# Designing an antibody Fv against ThiS

The starting design is an antibody Fv that sits across a helix and the following loop of the sulfur carrier protein ThiS from Cytophagales. No experiment backs the structures or binding outcomes here; all are predictions.

Target sequence: MTLFVNNEPLEAPQPPTLAATIELLALTPLRGLAVAVNDVVVARPDWPACQLREHDRLTIIRATQGG

Starting design: VH: EVQLQQSGPELVKPGASVKISCKTSGYTFTKYSIYWVKQSLGKSLEWIGGNIIYNGETTYKQFFKGKATLTVDKSSSTAYMELRSLTSEDSAVYYCARNLNEFSNVLEFWGQGTSVTVSS VL: DIVMTQSQKFMSTSVGDRVSVTCKSSQNIDTALAWYQQKPGQSPKALIYSAKYRSSGVPDHFTGSGSGTDFTLTISNVQSADLAEYFCQQYYSDTPTFGGGTKLEIK

Backbone model:
Amino acid sequence: MTLFVNNEPLEAPQPPTLAATIELLALTPLRGLAVAVNDVVVARPDWPACQLREHDRLTIIRATQGG
Amino acid sequence: EVQLQQSGPELVKPGASVKISCKTSGYTFTKYSIYWVKQSLGKSLEWIGGNIIYNGETTYKQFFKGKATLTVDKSSSTAYMELRSLTSEDSAVYYCARNLNEFSNVLEFWGQGTSVTVSS
Amino acid sequence: DIVMTQSQKFMSTSVGDRVSVTCKSSQNIDTALAWYQQKPGQSPKALIYSAKYRSSGVPDHFTGSGSGTDFTLTISNVQSADLAEYFCQQYYSDTPTFGGGTKLEIK
Repeated sequence: MTLFVNNEPLEAPQPPTLAATIELLALTPLRGLAVAVNDVVVARPDWPACQLREHDRLTIIRATQGG
Repeated sequence: EVQLQQSGPELVKPGASVKISCKTSGYTFTKYSIYWVKQSLGKSLEWIGGNIIYNGETTYKQFFKGKATLTVDKSSSTAYMELRSLTSEDSAVYYCARNLNEFSNVLEFWGQGTSVTVSS
Repeated sequence: DIVMTQSQKFMSTSVGDRVSVTCKSSQNIDTALAWYQQKPGQSPKALIYSAKYRSSGVPDHFTGSGSGTDFTLTISNVQSADLAEYFCQQYYSDTPTFGGGTKLEIK
């Protein structure tokens, strides 16, 4: 199952949840991070329950410039 | 094939400076970061800092500010670390490493290491 | 800084055995933990990240477990090629830190 993370393809983890995908990416630190699935922001507490589907688009934004 | 090729061993006197190179190949240099790690003889690994090449940021562990200067040359896909005012405490093997992906500080690919020996 | 502690500096085992290398963090790091293998005379190699995912090309007799503060690298059916030093690394904070290492000797 293929996902797109910031327009780059990624083979989805099992189970294909947003939380599992964030772990697979080894994403750190989580501070200042926003994640959207198909342009809809998903809050961090909802990541474990967020199921992903074939060709879902994940957008990851980090405010690293004092933003 | 991703490769990180470091410059050769350095034998130097106290007070001198050295500049270690890390030439990369097999991937798009600007899509990743290059980090530097110190390994003293028979000891653990110490994070020095790195260049986040995509956005031009440079990060340092506080202890290494003023000791290390980290730069990149995008045209040659090469990262550099300069160590200044060397003492015997700086004798170690120094590694460059590339992160797993743009979002991570996991070090997936490592150079072969550069031995720096500071002797009187 | 987050301190990473590997309480065993040396471990001795035999081919075919099962061995566990432990790592403790001074604070909760969730699953933001990697394991590295360094064979004699070589640079480190990534084995495990996010406490449990094997890096590309890593044999499946290496498994990682744990979360929070206590982490374990398990090597089942130890091979002679597993002679190495093993380091844990946290990447939870902006300043990653490494454990002191555990040298695995094969009898």

Numbering is sequential along each chain. In CDR-H3, heavy-chain Asn101, Phe103 and Ser104 hydrogen-bond to the backbone of target Leu25, Thr28 and Ala26, respectively, and Phe103 lies against target Leu27 and Ile60. Light-chain Thr31, Ser50, Lys52 and Tyr53 surround target Glu23. Salt bridges join light-chain Asp94 to target Arg31 and heavy-chain Lys31 to target Glu8.

Each trial is built on and compared with the best design so far, called the reference.

## Around target Glu23 to Thr28

Q: In trial 1, what does light-chain p.Ala32Ser do?

A: Predicted binding is about the same, so the reference stays. In CDR-L1, alanine grazes target Thr28, while serine's added hydroxyl finds no lasting partner.

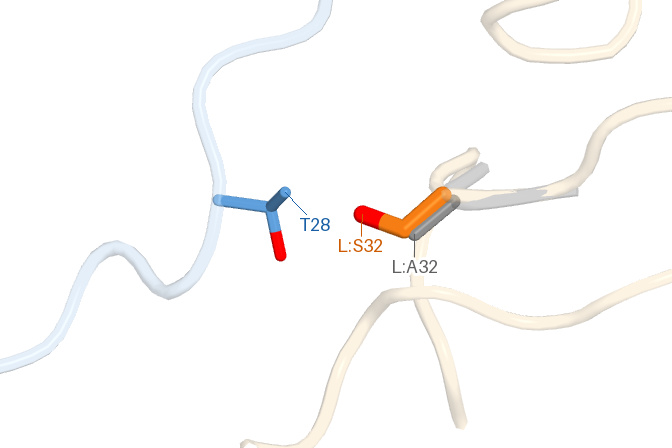
Light-chain p.Ala32Ser beside target Thr28, with the old side chain gray, the new one orange and target residues blue. Here and below, any dashes link polar atoms that lie close in one sampled model; a bond that most other predictions lack is treated as absent in the text.

Q: How does trial 2 fare, with heavy-chain p.Ser104Arg and light-chain p.Ala32Lys?

A: The calculation strongly disfavors it. Ser104 fits against target Ala26, and Ala32 is near target Thr28. Long, charged replacements may crowd this loop, but no reliable pose emerges to show it.

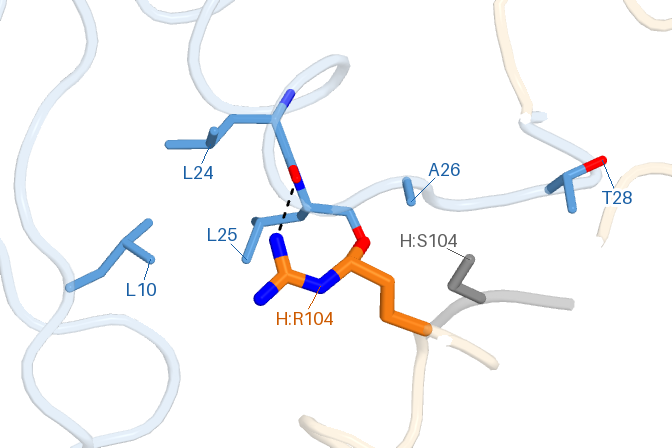
Heavy-chain p.Ser104Arg with target Leu25, Ala26 and Thr28.

Q: Trial 3 combines light-chain p.Tyr49Lys and p.Ser50Phe. What follows?

A: It is predicted to bind far worse. Framework Tyr49 brushes target Leu24 and Ala26, and Ser50 in CDR-L2 hydrogen-bonds to the backbone of target Glu23. Phenylalanine lacks that hydroxyl, and lysine brings charge to a nonpolar patch. Either could matter, as the new pose is uncertain.

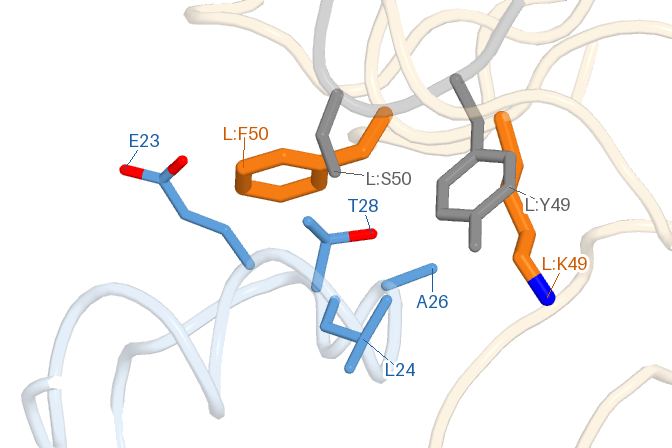
Light-chain p.Tyr49Lys and p.Ser50Phe with target Glu23, Leu24 and Ala26.

Q: What about light-chain p.Ser50Asp and p.Tyr92Lys in trial 4?

A: The pair is disfavored by the calculation, with no dependable pose. Aspartate cannot donate serine's hydrogen bond and may repel target Glu23. Tyr92 in CDR-L3 only skims target Pro29, but its replacement could contribute.

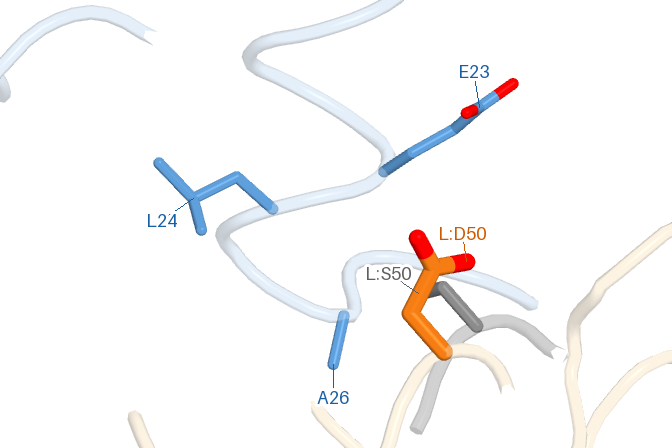
Light-chain p.Ser50Asp with target Glu23, Leu24 and Ala26.

## CDR-H2, CDR-H3 and CDR-L3

Q: What comes of heavy-chain p.Ile52Phe in trial 5?

A: The calculation is essentially indifferent, and the starting design remains the reference. In CDR-H2, isoleucine has no stable target contact, and the larger ring only just reaches target Gly66.

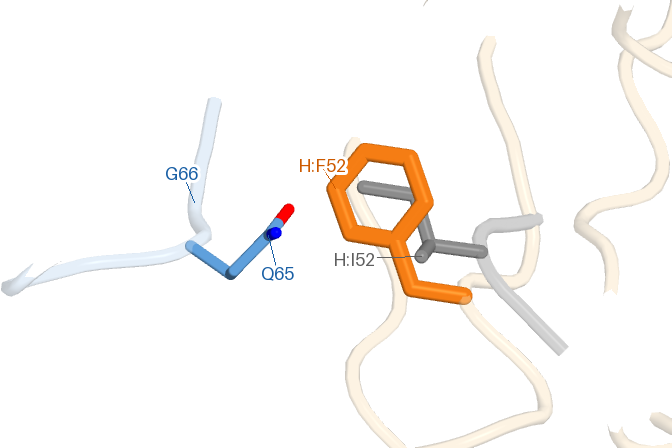
Heavy-chain p.Ile52Phe near target Gln65 and Gly66.

Q: Trial 6 makes heavy-chain p.Phe103Thr and light-chain p.Thr31Arg. How does it compare?

A: It is predicted to bind worse. Threonine offers target Leu27 and Ile60 much less nonpolar surface than phenylalanine. Arginine replaces a hydrogen-bond partner of target Glu23, and although it could form a salt bridge, the modelled complex is too uncertain to tell.

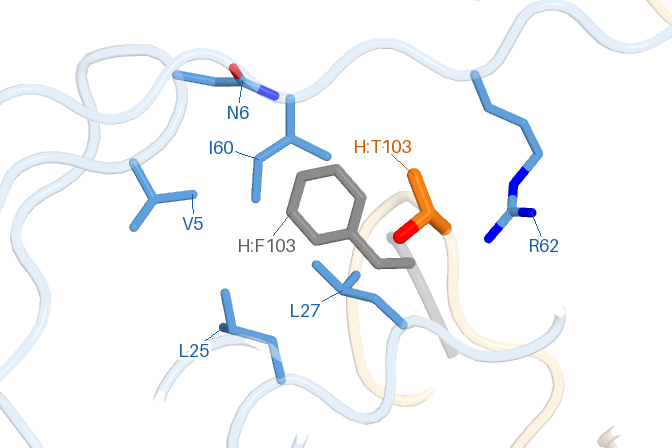
Heavy-chain p.Phe103Thr with target Leu27, Ile60 and Arg62.

Q: What is the effect of light-chain p.Tyr91Ser in trial 7?

A: It is predicted to bind better and becomes the reference. Tyrosine rests against target Ala26 and Thr28; serine gives up that packing, keeps the backbone hydrogen bond to Thr28 and gains further hydrogen bonding there.

Heavy-chain Phe103 loses its backbone bond with target Thr28 but now also reaches target Leu33, Ile61 and Arg62. The salt bridges from heavy-chain Lys31 and light-chain Lys52 disappear. Removing tyrosine's bulk may let the Fv settle into a fit worth more than those ion pairs.

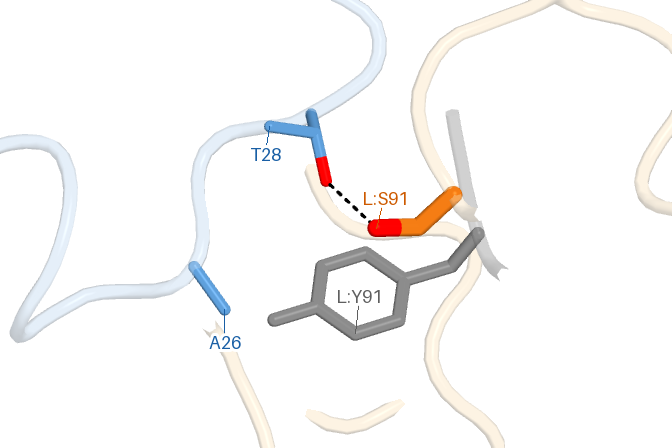
Light-chain p.Tyr91Ser with target Ala26 and Thr28.

Q: Where do heavy-chain p.Lys31Asn and p.Phe103Glu leave trial 8?

A: Predicted binding is far worse, and no trustworthy pose results. Lys31 in CDR-H1 now only grazes target Glu8, whereas Phe103 nestles among target Leu27, Leu33 and Ile60. A carboxylate in that greasy site is the likelier cause, though it is not tested alone.

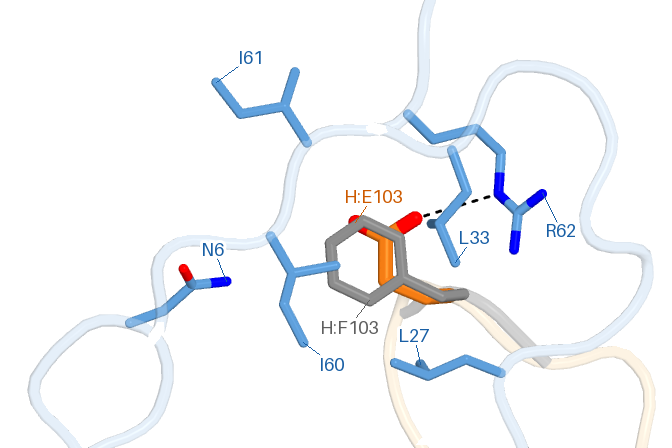
Heavy-chain p.Phe103Glu with target Leu27, Leu33, Ile60 and Arg62.

Q: Trial 9 pairs heavy-chain p.Ile52Phe with light-chain p.Ser91His. What happens?

A: The calculation favors it, and both changes enter the reference. Histidine keeps serine's hydrogen bonding to target Thr28, and neither residue at heavy-chain 52 holds a target contact. The neutral trial 5 points toward histidine, though on an earlier background. The contacts do not explain the gain.

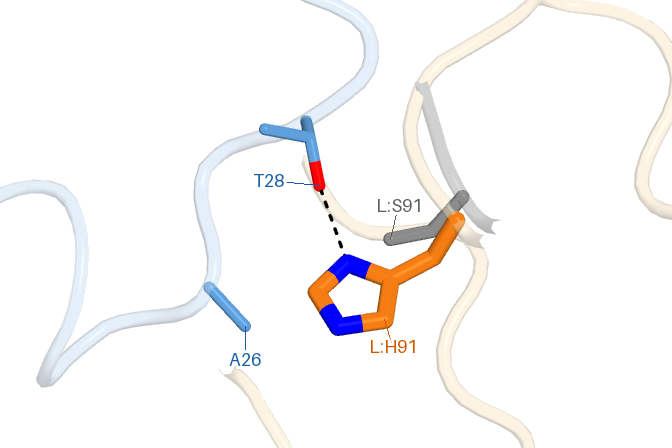
Light-chain p.Ser91His with target Ala26 and Thr28.

Q: How do heavy-chain p.Glu57Asp and light-chain p.Ala32Ser perform in trial 10?

A: Predicted binding hardly moves, so neither is kept. The shorter acid in CDR-H2 loses only faint contact with target Thr64 and Gln65. Serine sits against target Thr28, as alanine does in the reference.

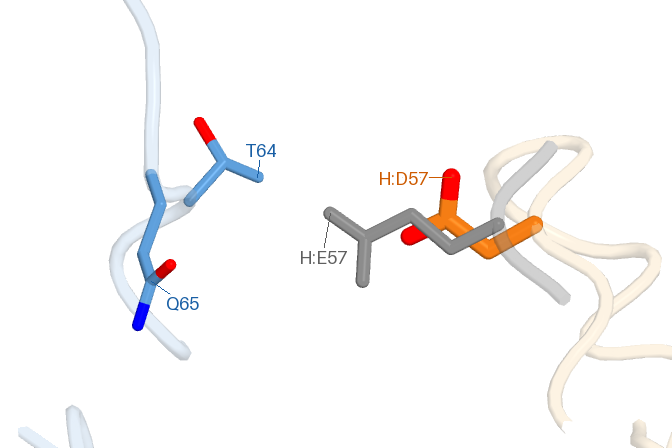
Heavy-chain p.Glu57Asp near target Thr64 and Gln65.

Q: And trial 11, with heavy-chain p.Phe103Val and light-chain p.Ala32Gln?

A: This design is predicted to bind far worse. Valine keeps target Leu27, Leu33 and Ile60 but loses Ile61 and Arg62, and backbone bonding shifts from target Arg62 to Thr28. Glutamine trades alanine's close fit for glancing contacts along target Ala26 to Pro29. Both fits appear looser, despite a new salt bridge from light-chain Asp30 to target Arg44.

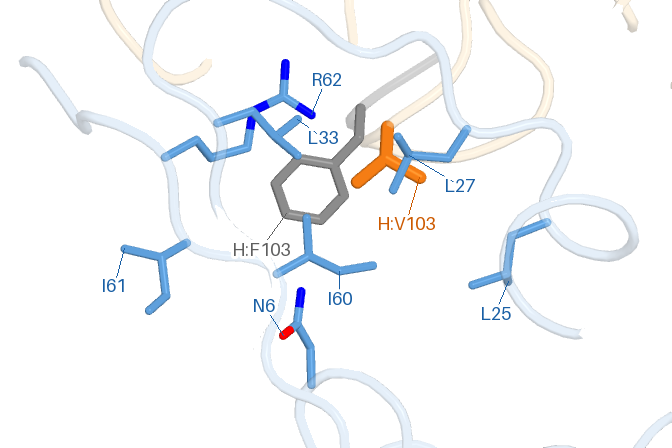
Heavy-chain p.Phe103Val with target Leu27, Leu33, Ile60, Ile61 and Arg62.

## CDR-H3 and the CDR-L2 region

Q: What results from heavy-chain p.Asn105Arg and light-chain p.Tyr49Trp in trial 12?

A: The pair is favored by the calculation and carried forward. Arginine stays against target Pro29 but loses asparagine's backbone bond with target Thr28. Tryptophan, like tyrosine in the reference, hydrogen-bonds to the backbone of target Leu24 and covers Ala26, which light-chain His91 now also contacts. Fuller burial of Ala26 may help, but neither change can be credited alone.

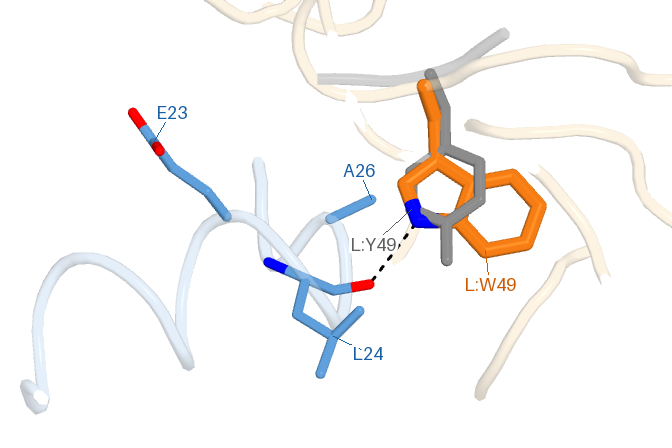
Light-chain p.Tyr49Trp with target Glu23, Leu24 and Ala26.

Q: Trial 13 introduces heavy-chain p.Phe103Leu and light-chain p.Asp94Ser. What is the outcome?

A: Predicted binding is much worse. Leucine keeps target Leu27 and Ile60 but misses Leu33, Ile61 and Arg62. Serine forfeits the salt bridge to target Arg31, and light-chain Ala32 loses its fit against target Thr28. A new hydrogen bond from heavy-chain Glu102 to target Asn6 apparently cannot compensate.

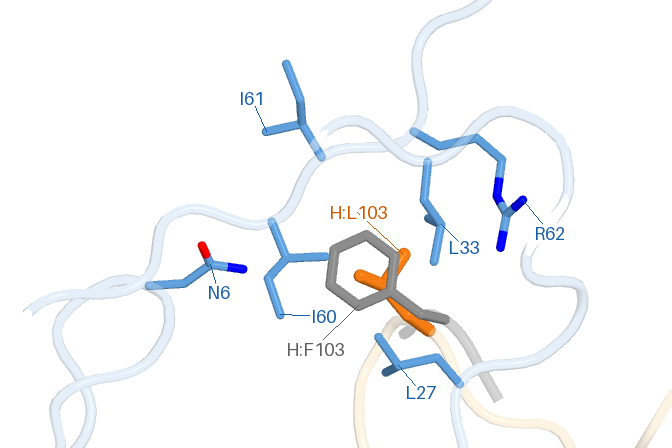
Heavy-chain p.Phe103Leu with target Leu27, Leu33, Ile60, Ile61 and Arg62.

Q: What do light-chain p.Tyr53Asn and p.Asp94Glu do in trial 14?

A: They are heavily disfavored by the calculation. Asparagine retains tyrosine's contact with target Leu24 but not Glu23. Glutamate lies against target Pro29 instead of pairing with Arg31, so keeping the charge does not keep the bridge. Heavy-chain Phe103 also slips off target Arg62, suggesting a wider shift.

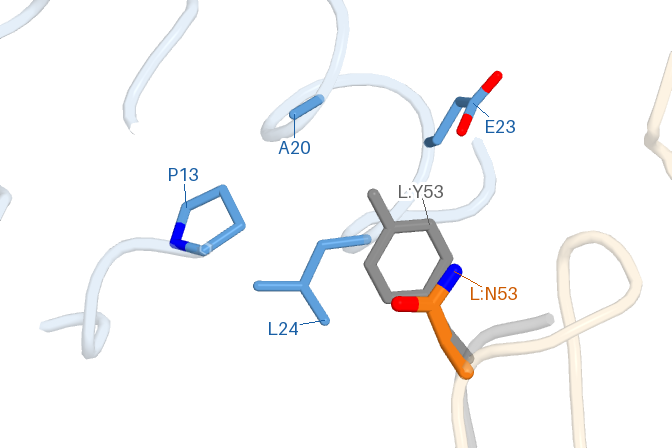
Light-chain p.Tyr53Asn with target Ala20, Glu23 and Leu24.

Q: How does heavy-chain p.Leu100Lys fare in trial 15?

A: It is predicted to bind worse. Leucine only brushes target Leu25 and Ala26, while lysine presses against both. The closer contact probably comes at the cost of placing a charge beside nonpolar side chains.

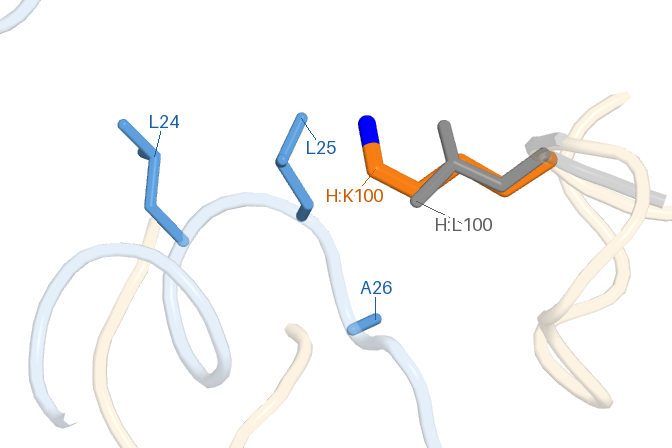
Heavy-chain p.Leu100Lys with target Leu24, Leu25 and Ala26.

Q: Trial 16 tests light-chain p.Tyr53Lys and p.Ser93Phe. What is the verdict?

A: The calculation disfavors the pair. Lysine meets target Glu23 and Leu24 as tyrosine does, without gaining a salt bridge. Phenylalanine in CDR-L3, like serine, merely skims target Pro29. The contacts leave the decline unexplained.

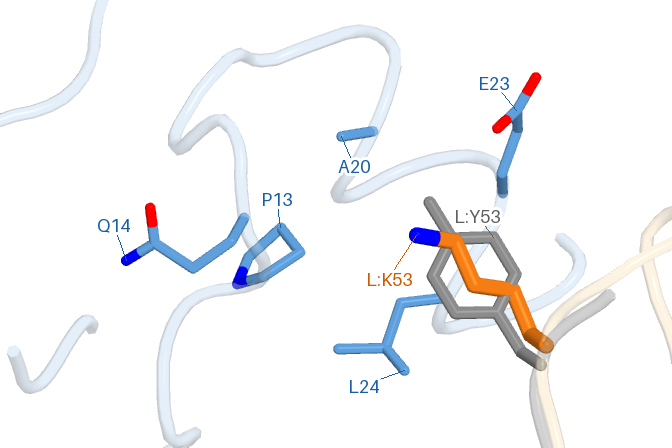
Light-chain p.Tyr53Lys with target Ala20, Glu23 and Leu24.

Q: What does light-chain p.Trp49Ala do in trial 17?

A: Predicted binding is worse. Alanine loses the hydrogen bond to the backbone of target Leu24 and most contact with Ala26, although light-chain Tyr53 gains a hydrogen bond to target Glu23. This lone change suggests that the ring, its hydrogen bond or both are useful.

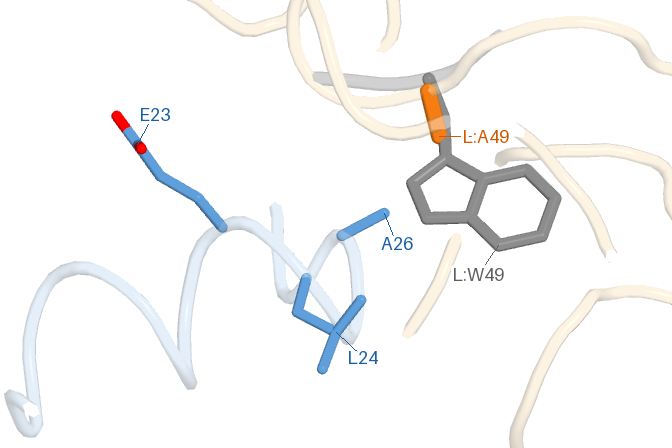
Light-chain p.Trp49Ala with target Glu23, Leu24 and Ala26.

Q: In trial 18, what follows from heavy-chain p.Arg105Tyr and light-chain p.Tyr53Phe?

A: The design is predicted to bind far worse. Heavy-chain 105 still meets target Pro29, and light-chain 53 still meets target Glu23 and Leu24. The lost charge or lost hydroxyl might matter, but the contacts offer no explanation.

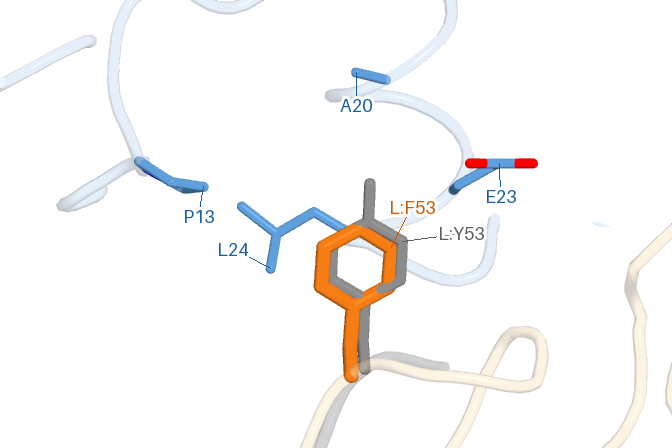
Light-chain p.Tyr53Phe with target Ala20, Glu23 and Leu24.

## The whole interface

The best design comes from trial 12 and is predicted to bind far better than the start, with a confidently modelled interface. It carries heavy-chain p.Ile52Phe and p.Asn105Arg, and light-chain p.Tyr49Trp and p.Tyr91His.

Final design: VH: EVQLQQSGPELVKPGASVKISCKTSGYTFTKYSIYWVKQSLGKSLEWIGGNFIYNGETTYKQFFKGKATLTVDKSSSTAYMELRSLTSEDSAVYYCARNLNEFSRVLEFWGQGTSVTVSS VL: DIVMTQSQKFMSTSVGDRVSVTCKSSQNIDTALAWYQQKPGQSPKALIWSAKYRSSGVPDHFTGSGSGTDFTLTISNVQSADLAEYFCQQHYSDTPTFGGGTKLEIK

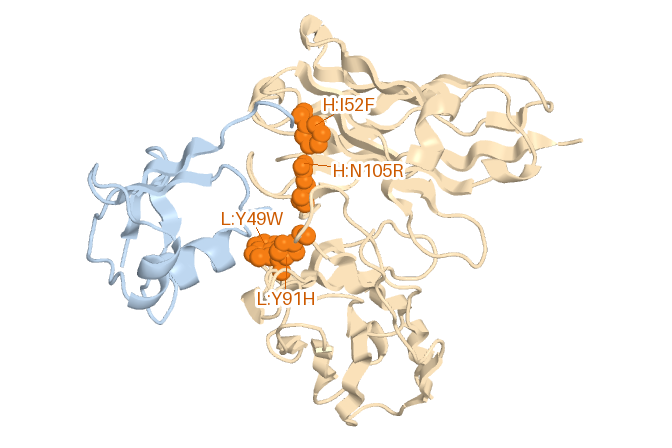
The final complex, with the target pale blue, the binder pale orange and side chains that differ from the start as orange spheres.

The predictions favor a binder that follows target Glu23 to Pro29 closely. Heavy-chain Asn101 and Ser104 supply hydrogen bonds to the backbone, and light-chain Ser50 does so beside Thr31's bond to target Glu23. Light-chain 49 suits an aromatic hydrogen-bond donor, light-chain 32 a small side chain, and light-chain 91 histidine or serine that can bond to target Thr28.

They also favor keeping heavy-chain Phe103 in the site around target Leu27, Leu33 and Ile60, heavy-chain Arg105 at target Pro29, light-chain Tyr53 over target Glu23 and Leu24, and light-chain Asp94 opposite target Arg31. The evidence for these comes from paired changes, so individual contributions remain uncertain.

The calculations argue against lysine at heavy-chain 100 and alanine at light-chain 49 and, more tentatively, against shrinking or charging heavy-chain 103 or putting long side chains at heavy-chain 104 and light-chain 32.